Scientist: The target is an RxLR effector protein from Phytophthora parasitica.

Target sequence: MQSEAEKGLKYAKFGTGYQTKKTTMDWLGRWAVEERPLEYVAKQLKVLGKTDDELKFLRNYNAIKEYPAILKKVQLERAKHWAKLNQAKTTRS

Starting nanobody, numbered sequentially along the chain: QVQLVESGGGLVQVGGSLRLSCVVSGSLFSLITVGWYRQAPGKRREMVADISSDGSTNYAGSVKGRFTISRDNAKKTSYLQMNNVKPEDTGVYYCRLEQVDSYWGQGTQVTVSS

Computed backbone of the complex, before any changes:
């Protein structure tokens, strides 16, 4: 359990255990740069397989809820980058 | 594993209406943007409409005002209501789940006839 947590976000526990919002957002950003699908992130946050109703009551709900937008932003920025590279190639000297 | 099935295609007369469905199996549907795409013979697959998890919608200009995308999170289903169809709407329609591993299903054929 400890080694798995070292690769991903530390998850909410019953009682006092949790990780900071900043640490959570840093890992979401890292996974988005790697273009990890939502299922991968859900597995890391231990929310994979939960129903939509169950999901809303988990501490990691806010984290997993944020990920789709973060991933989309990365993908859009990369699409813009690719468009600029194609323009540069047509003007290659 | 996320699986999806498009249905509701068929033959429809010009000016008619047709409702397509995309049923999704798996978790996390409520967090995912659903997109509808179409591909006519000999053409590239093009975006038709999408609907984000908060219900916000986006439409291609060619279908705006005629098509309506919606979703039902309880049924894990997205709908594409096609009204006032035109011959250029003929093609295979696909749904796609953004933010998950991308793949295309078999699609559902829509043929607009006079």
């Amino acid at each position: 359990m400890q080694s798995e947590a070292e690769k991903g976000l530390k998850y909410a526990k019953f009682g006092t255990g949790y990780q900071t919002k900043k640490t959570t957002m840093d890992w979401l950003g890292r996974w988005a740069v790697e273009e990890r699908p939502l299922e991968y992130v859900a597995k890391q946050l231990k929310v994979l397989g939960k129903t939509d109703d169950e999901l809303k009551f988990l501490r990691n709900y806010n984290a997993i809820k944020e990920y789709p937008a973060i991933l989309k932003k990365v993908q859009l920025e990369r699409a813009k980058h690719w468009a600029k590279l194609n323009q540069a190639k047509t003007t290659r000297s | 594993q996320v699986q999806l099935v498009e249905s509701g295609g068929g033959l429809v007369q010009v000016g008619g209406s047709l409702r397509l469905s995309c049923v999704v199996s798996g978790s996390l549907f409520s967090l995912i943007t659903v997109g509808w795409y179409r591909q006519a013979p000999g053409k590239r697959r093009e975006m038709v409409a999408d609907i984000s998890s908060d219900g916000s919608t986006n439409y291609a200009g060619s279908v705006k005002g005629r098509f309506t995308i919606s979703r039902d999170n309880a049924k894990k289903t997205s709908y594409l209501q096609m009204n006032n169809v035109k011959p250029e709407d003929t093609g295979v329609y696909y749904c796609r789940l953004e933010q998950v591993d991308s793949y295309w299903g078999q699609g559902t054929q829509v043929t607009v006839s006079s």

Nothing here is measured: structures and outcomes alike come from a prediction model.

Is the Q99V mutant predicted to be the better binder?

Colleague: No, predicted worse, so the starting design remains the reference. The binder's Q99, in CDR3, forms a backbone hydrogen bond with target L38 and rests against P68 and L71. With valine the model cannot place the binder reliably; perhaps branching near the backbone disturbs that bond.

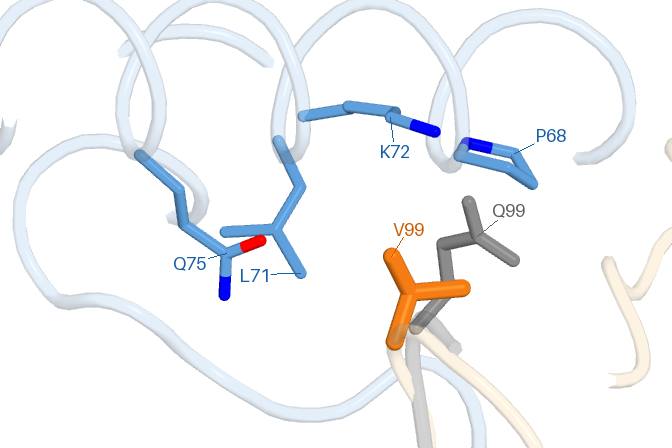
Q99V near target P68, L71, K72 and Q75, with the old side chain gray, the new one orange and target residues blue. Each close-up shows one of several predicted models, with close polar atoms joined by dashes; the text follows the consensus of the predictions, so the two can differ.

Scientist: Does S30I, in CDR1, strengthen predicted binding?

Colleague: Yes, and it becomes the reference. Serine only hydrogen-bonds to target D52. Isoleucine bonds to D52 through its backbone and lies against D52, L55, K56 and Y61, probably burying a nonpolar patch. The binder's L28 also gains contact with target E39, A42 and D52.

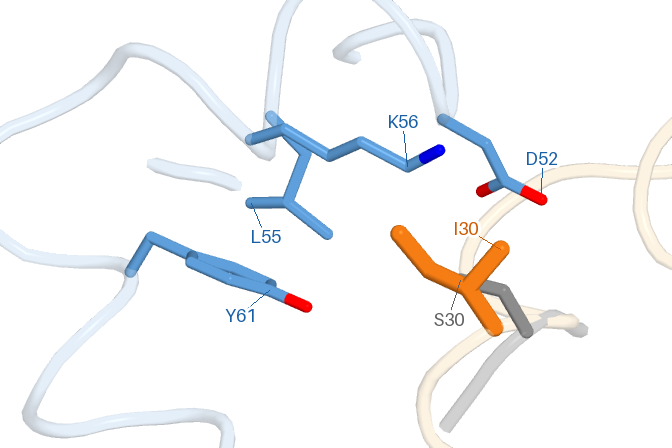
S30I with target D52, L55, K56 and Y61.

Scientist: After Q99D, how well is the binder expected to bind?

Colleague: Probably less well than the reference. Aspartate keeps glutamine's backbone bond to target L38 and its contact with P68, so the contacts don't explain the drop.

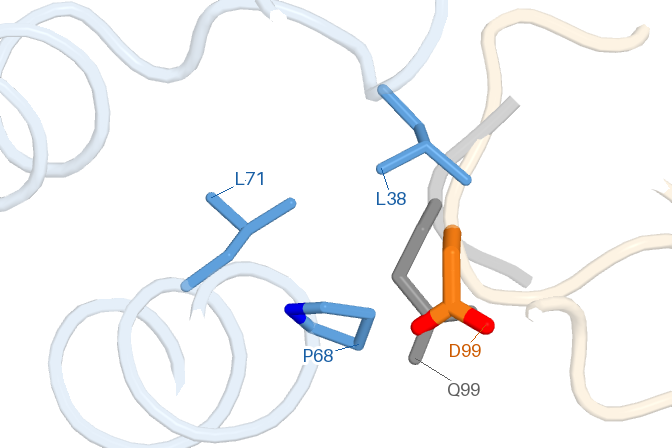
Q99D with target L38, P68 and L71.

Scientist: Is the mutant with I30L and D50S predicted to bind better?

Colleague: No, far worse, and its placement is uncertain. Leucine may fit target L55, K56 and Y61 less well than isoleucine. The binder's D50, in CDR2, has no steady target contact but could support the loops, so either edit may be responsible.

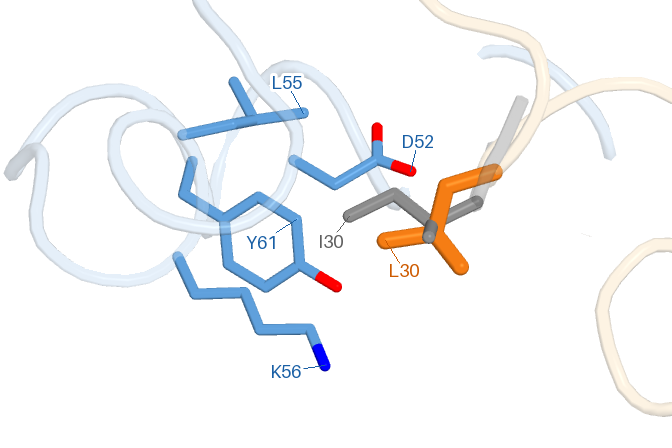
I30L with target D52, L55, K56 and Y61.

Scientist: Do I32Y and V100S together strengthen modelled binding?

Colleague: Yes, and both enter the reference. In CDR1, tyrosine keeps isoleucine's contact with target L38 and also reaches E39, hydrogen-bonding to it. In CDR3, valine lay against E39, whereas serine only grazes it and P37. The binder's S27 gains target G49, while L28 loses L38, E39 and A42. Neither edit can be credited alone.

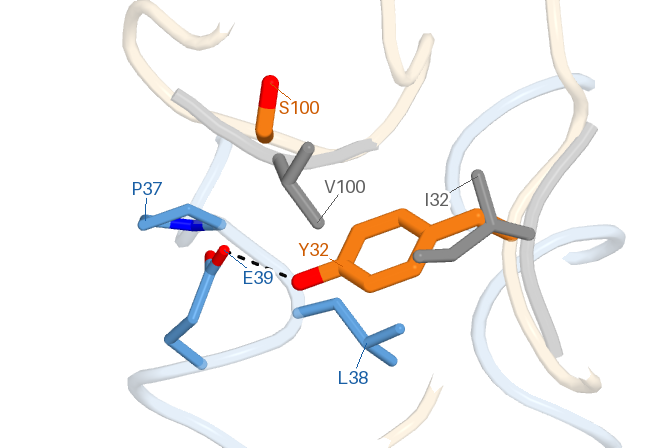
V100S and I32Y with target P37, L38 and E39.

Scientist: How does predicted binding fare after L28I?

Colleague: Probably far less well than before. The binder's L28, in CDR1, touches target L55 and hydrogen-bonds to D52 through its backbone. Isoleucine is just as hydrophobic yet yields no dependable complex, suggesting that shape matters.

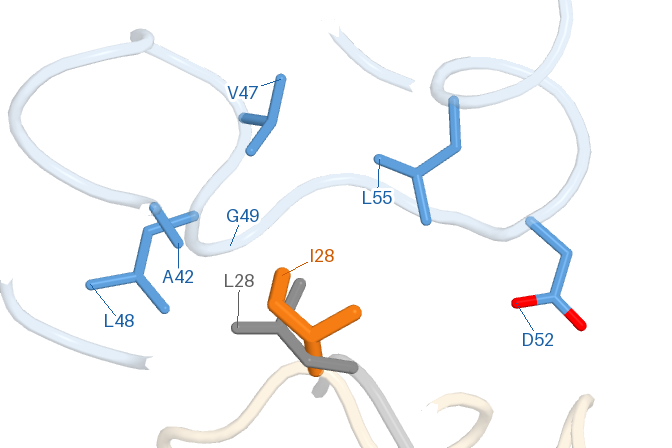
L28I with target A42, V47, L48, G49, D52 and L55.

Scientist: Is the L31Y and Y103H mutant a better binder in the model?

Colleague: No, far worse, with no settled position on the target. The binder's L31, in CDR1, nestles among target L38, L55, I64 and K65, a largely nonpolar site that tyrosine may overfill. Y103H also replaces a CDR3 ring lying against target E39, so the cause is ambiguous.

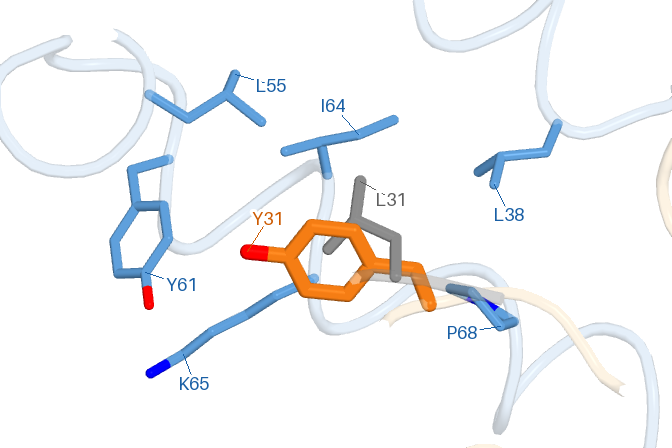
L31Y with target L38, L55, Y61, I64, K65 and P68.

Scientist: Does L28N strengthen computed binding?

Colleague: No, it gets far weaker, and the docking becomes unreliable. Asparagine could still offer a backbone bond to target D52, but its polar amide is probably a poor partner for L55.

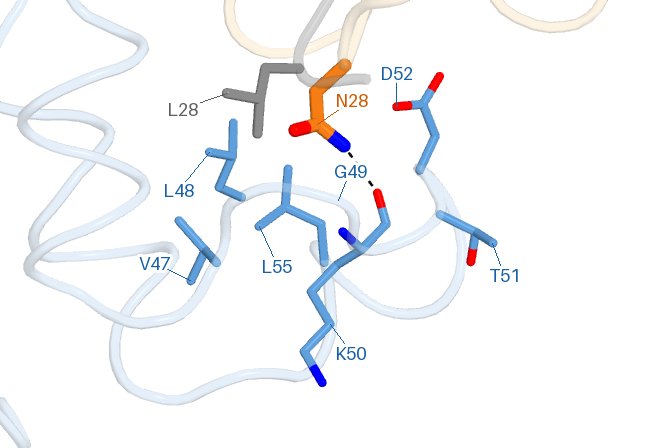
L28N with target V47, L48, G49, K50, T51, D52 and L55.

Scientist: After Y32E, what binding is expected?

Colleague: Probably far poorer, with no trustworthy arrangement. Tyrosine covers target L38 and hydrogen-bonds to E39. Glutamate removes the ring and would likely repel E39.

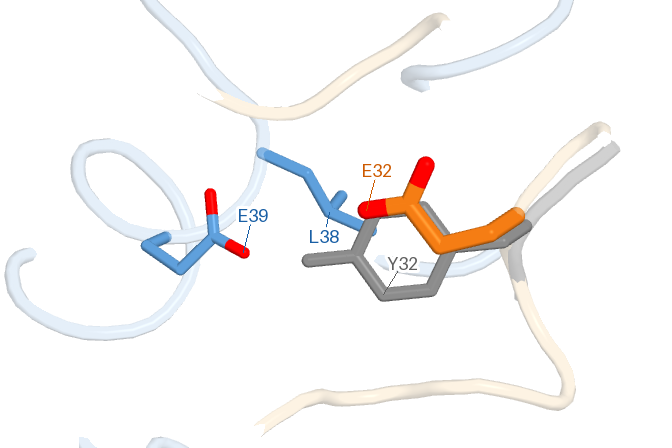
Y32E with target L38 and E39.

Scientist: Is the S100N mutant predicted to bind better?

Colleague: No, predicted worse. Where serine skims target P37 and E39, asparagine hydrogen-bonds to E39, but the binder's D101 loses its contact with P37. The new bond may not repay that disturbance.

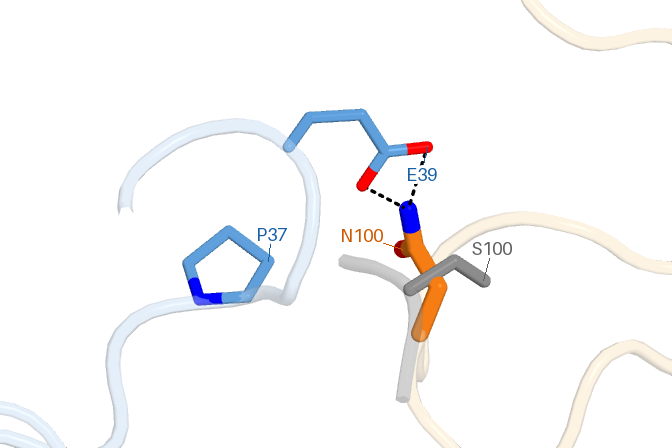
S100N with target P37 and E39.

Scientist: Do S27W and I30N, both in CDR1, strengthen predicted binding?

Colleague: No, it gets far weaker. Tryptophan trades serine's bond to the backbone of target G49 for contact with A42 and L48. Asparagine loses isoleucine's hold on D52, L55 and K56, and the binder's L31 leaves L55. Losing that nonpolar cover plausibly hurts, though the edits aren't separated.

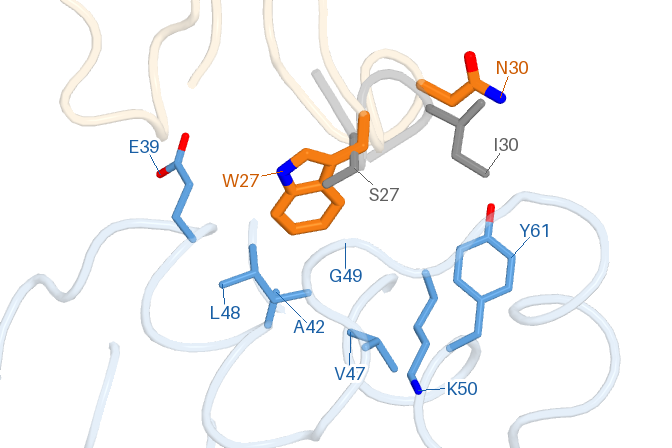
S27W and I30N with target E39, A42, V47, L48, G49, K50 and Y61.

Scientist: With S27G alone, how well is it expected to bind?

Colleague: Probably less well. Glycine has no hydroxyl to bond to the backbone of target G49 and merely brushes K50 and D52. It may also loosen the loop.

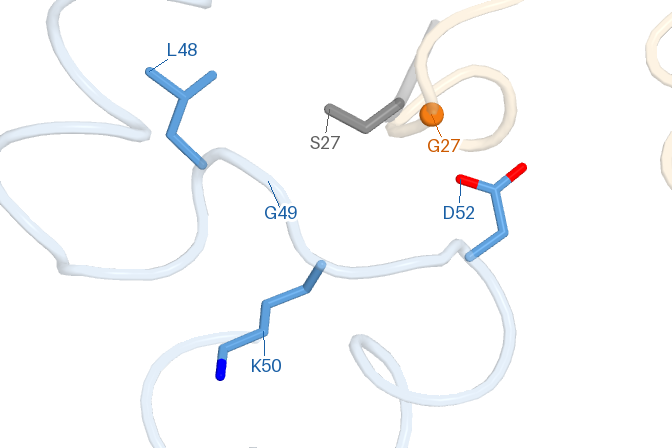
S27G with target L48, G49, K50 and D52.

Scientist: Is the S100H mutant the better predicted binder?

Colleague: No, worse. Histidine leans on target E39 and hydrogen-bonds to it, where serine hardly makes contact. As with asparagine, an added bond brings no benefit, hinting that this position prefers something small.

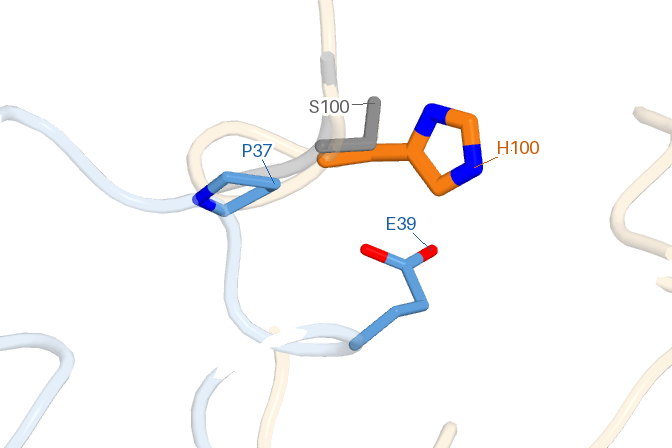
S100H with target P37 and E39.

Scientist: Do L28F and S100Q strengthen binding in the model?

Colleague: No, it gets far weaker, and no convincing complex emerges. Phenylalanine may be too bulky for leucine's place by target L55, and glutamine enlarges the side chain near P37 and E39. Either could be responsible.

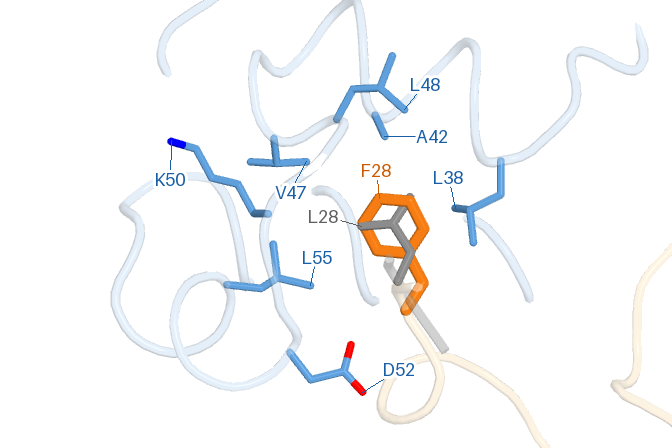
L28F with target L38, A42, V47, L48, K50, D52 and L55.

Scientist: After Q99D on the present reference, how well should it bind?

Colleague: Probably far better, and this becomes the reference. Aspartate leaves glutamine's partners, target P68 and L71, to sit against P37 and L38, hydrogen-bonding to the L38 backbone. The binder's E98 gains a salt bridge with target K72, L28 regains L38 and E39, and S100 now reaches E35, L71 and Q75. Lost are S27's contact with G49, Y32's bond to E39 and D101's contact with P37. The same edit scored worse before I32Y and V100S, so one or both probably allow this rearrangement.

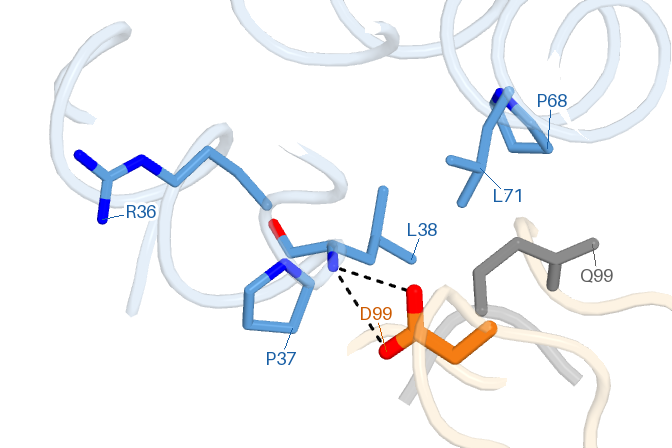
Q99D with target R36, P37, L38, P68 and L71.

Scientist: Is the F29S mutant, in CDR1, predicted to bind better?

Colleague: No, far worse. Phenylalanine only grazes target D52 and serine makes no steady contact, yet the binder shifts. Its S27 and L28 move toward target L48, K50 and T51, while L28 loses L38 and E39, and I30 stops resting on D52. The ring probably supports the loop from within.

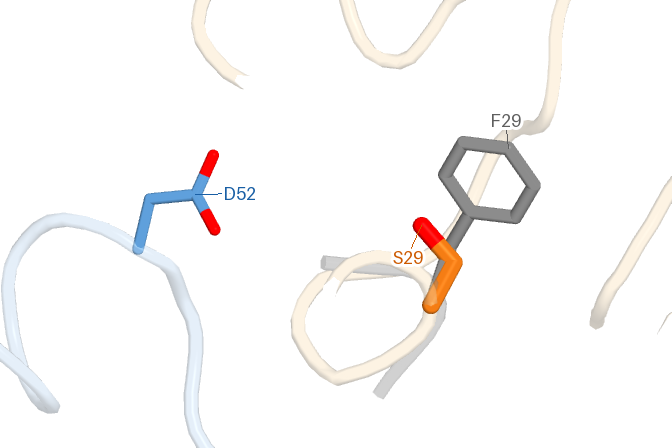
F29S with target D52.

Scientist: Does S100N strengthen predicted binding now?

Colleague: No, it gets far weaker. Asparagine keeps serine's contact with target E35 and the bond to its backbone, but loses the contact with L71 and the backbone-mediated bond to Q75. Again, a larger side chain seems to fit poorly.

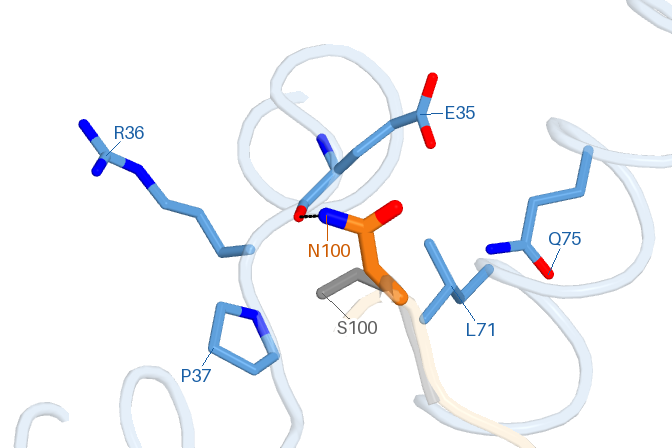
S100N with target E35, R36, P37, L71 and Q75.

Scientist: After S27T, how well is it predicted to bind?

Colleague: Probably far less well, and the model is unsure where it sits. Serine now only lightly touches target E39 and L48, so the contacts don't explain why an added methyl costs so much.

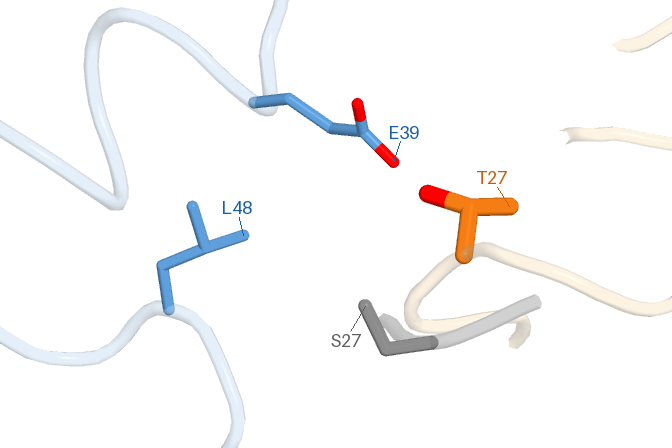
S27T laid onto the earlier design's pose, with target E39 and L48.

Scientist: Is the mutant with L31V and E98H predicted to be better?

Colleague: No, far worse, without a reliable placement. Valine may be too short to fill leucine's site among target L38, L55, I64 and K65. Histidine removes the negative charge that CDR3 pairs with K72. Their effects can't be separated.

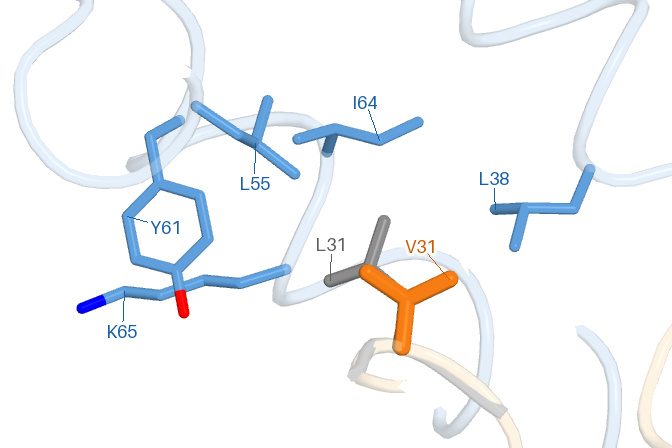
L31V laid onto the earlier design's pose, with target L38, L55, Y61, I64 and K65.

Scientist: Which design comes out best overall?

Colleague: The one carrying S30I, I32Y, Q99D and V100S. It is predicted to bind far better than the start, with a confidently modelled interface.

Final sequence: QVQLVESGGGLVQVGGSLRLSCVVSGSLFILYTVGWYRQAPGKRREMVADISSDGSTNYAGSVKGRFTISRDNAKKTSYLQMNNVKPEDTGVYYCRLEDSDSYWGQGTQVTVSS

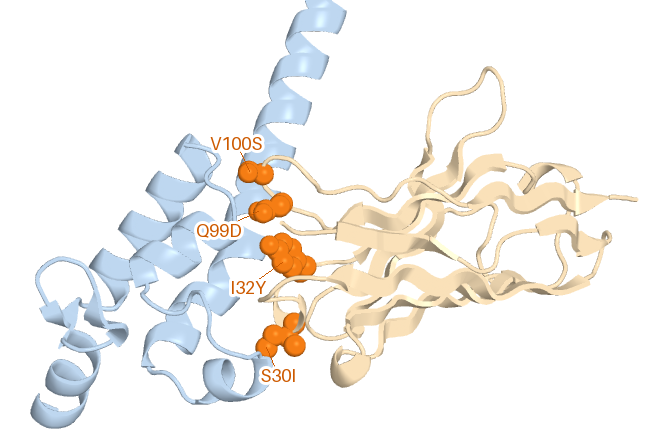
The final complex, with the target pale blue, the binder pale orange and side chains that differ from the start as orange spheres.

Scientist: What does this target want from a binder?

Colleague: The predictions favor a hydrophobic CDR1 against the target's helices. Binder L28 meets target L38, E39 and A42; I30 covers D52, L55 and K56; L31 sits among L38, L55, I64 and K65; and Y32 lies on L38. The backbone at 28 and 30 hydrogen-bonds to target D52. Binder S27 and F29 are best kept despite their light contact.

In CDR3, they favor an acidic E98 facing target K72, a small polar S100 by E35, L71 and Q75, and D99 bonded to the L38 backbone, though that aspartate helps only with Y32 and S100 in place.

They argue against reshaping or adding polarity to L28, against valine at 99, against negative charge at 32 beside target E39, and against larger side chains at 100, even ones that add a hydrogen bond. Replacing I30, L31 or E98 also looks unfavorable, but that evidence comes only from paired edits.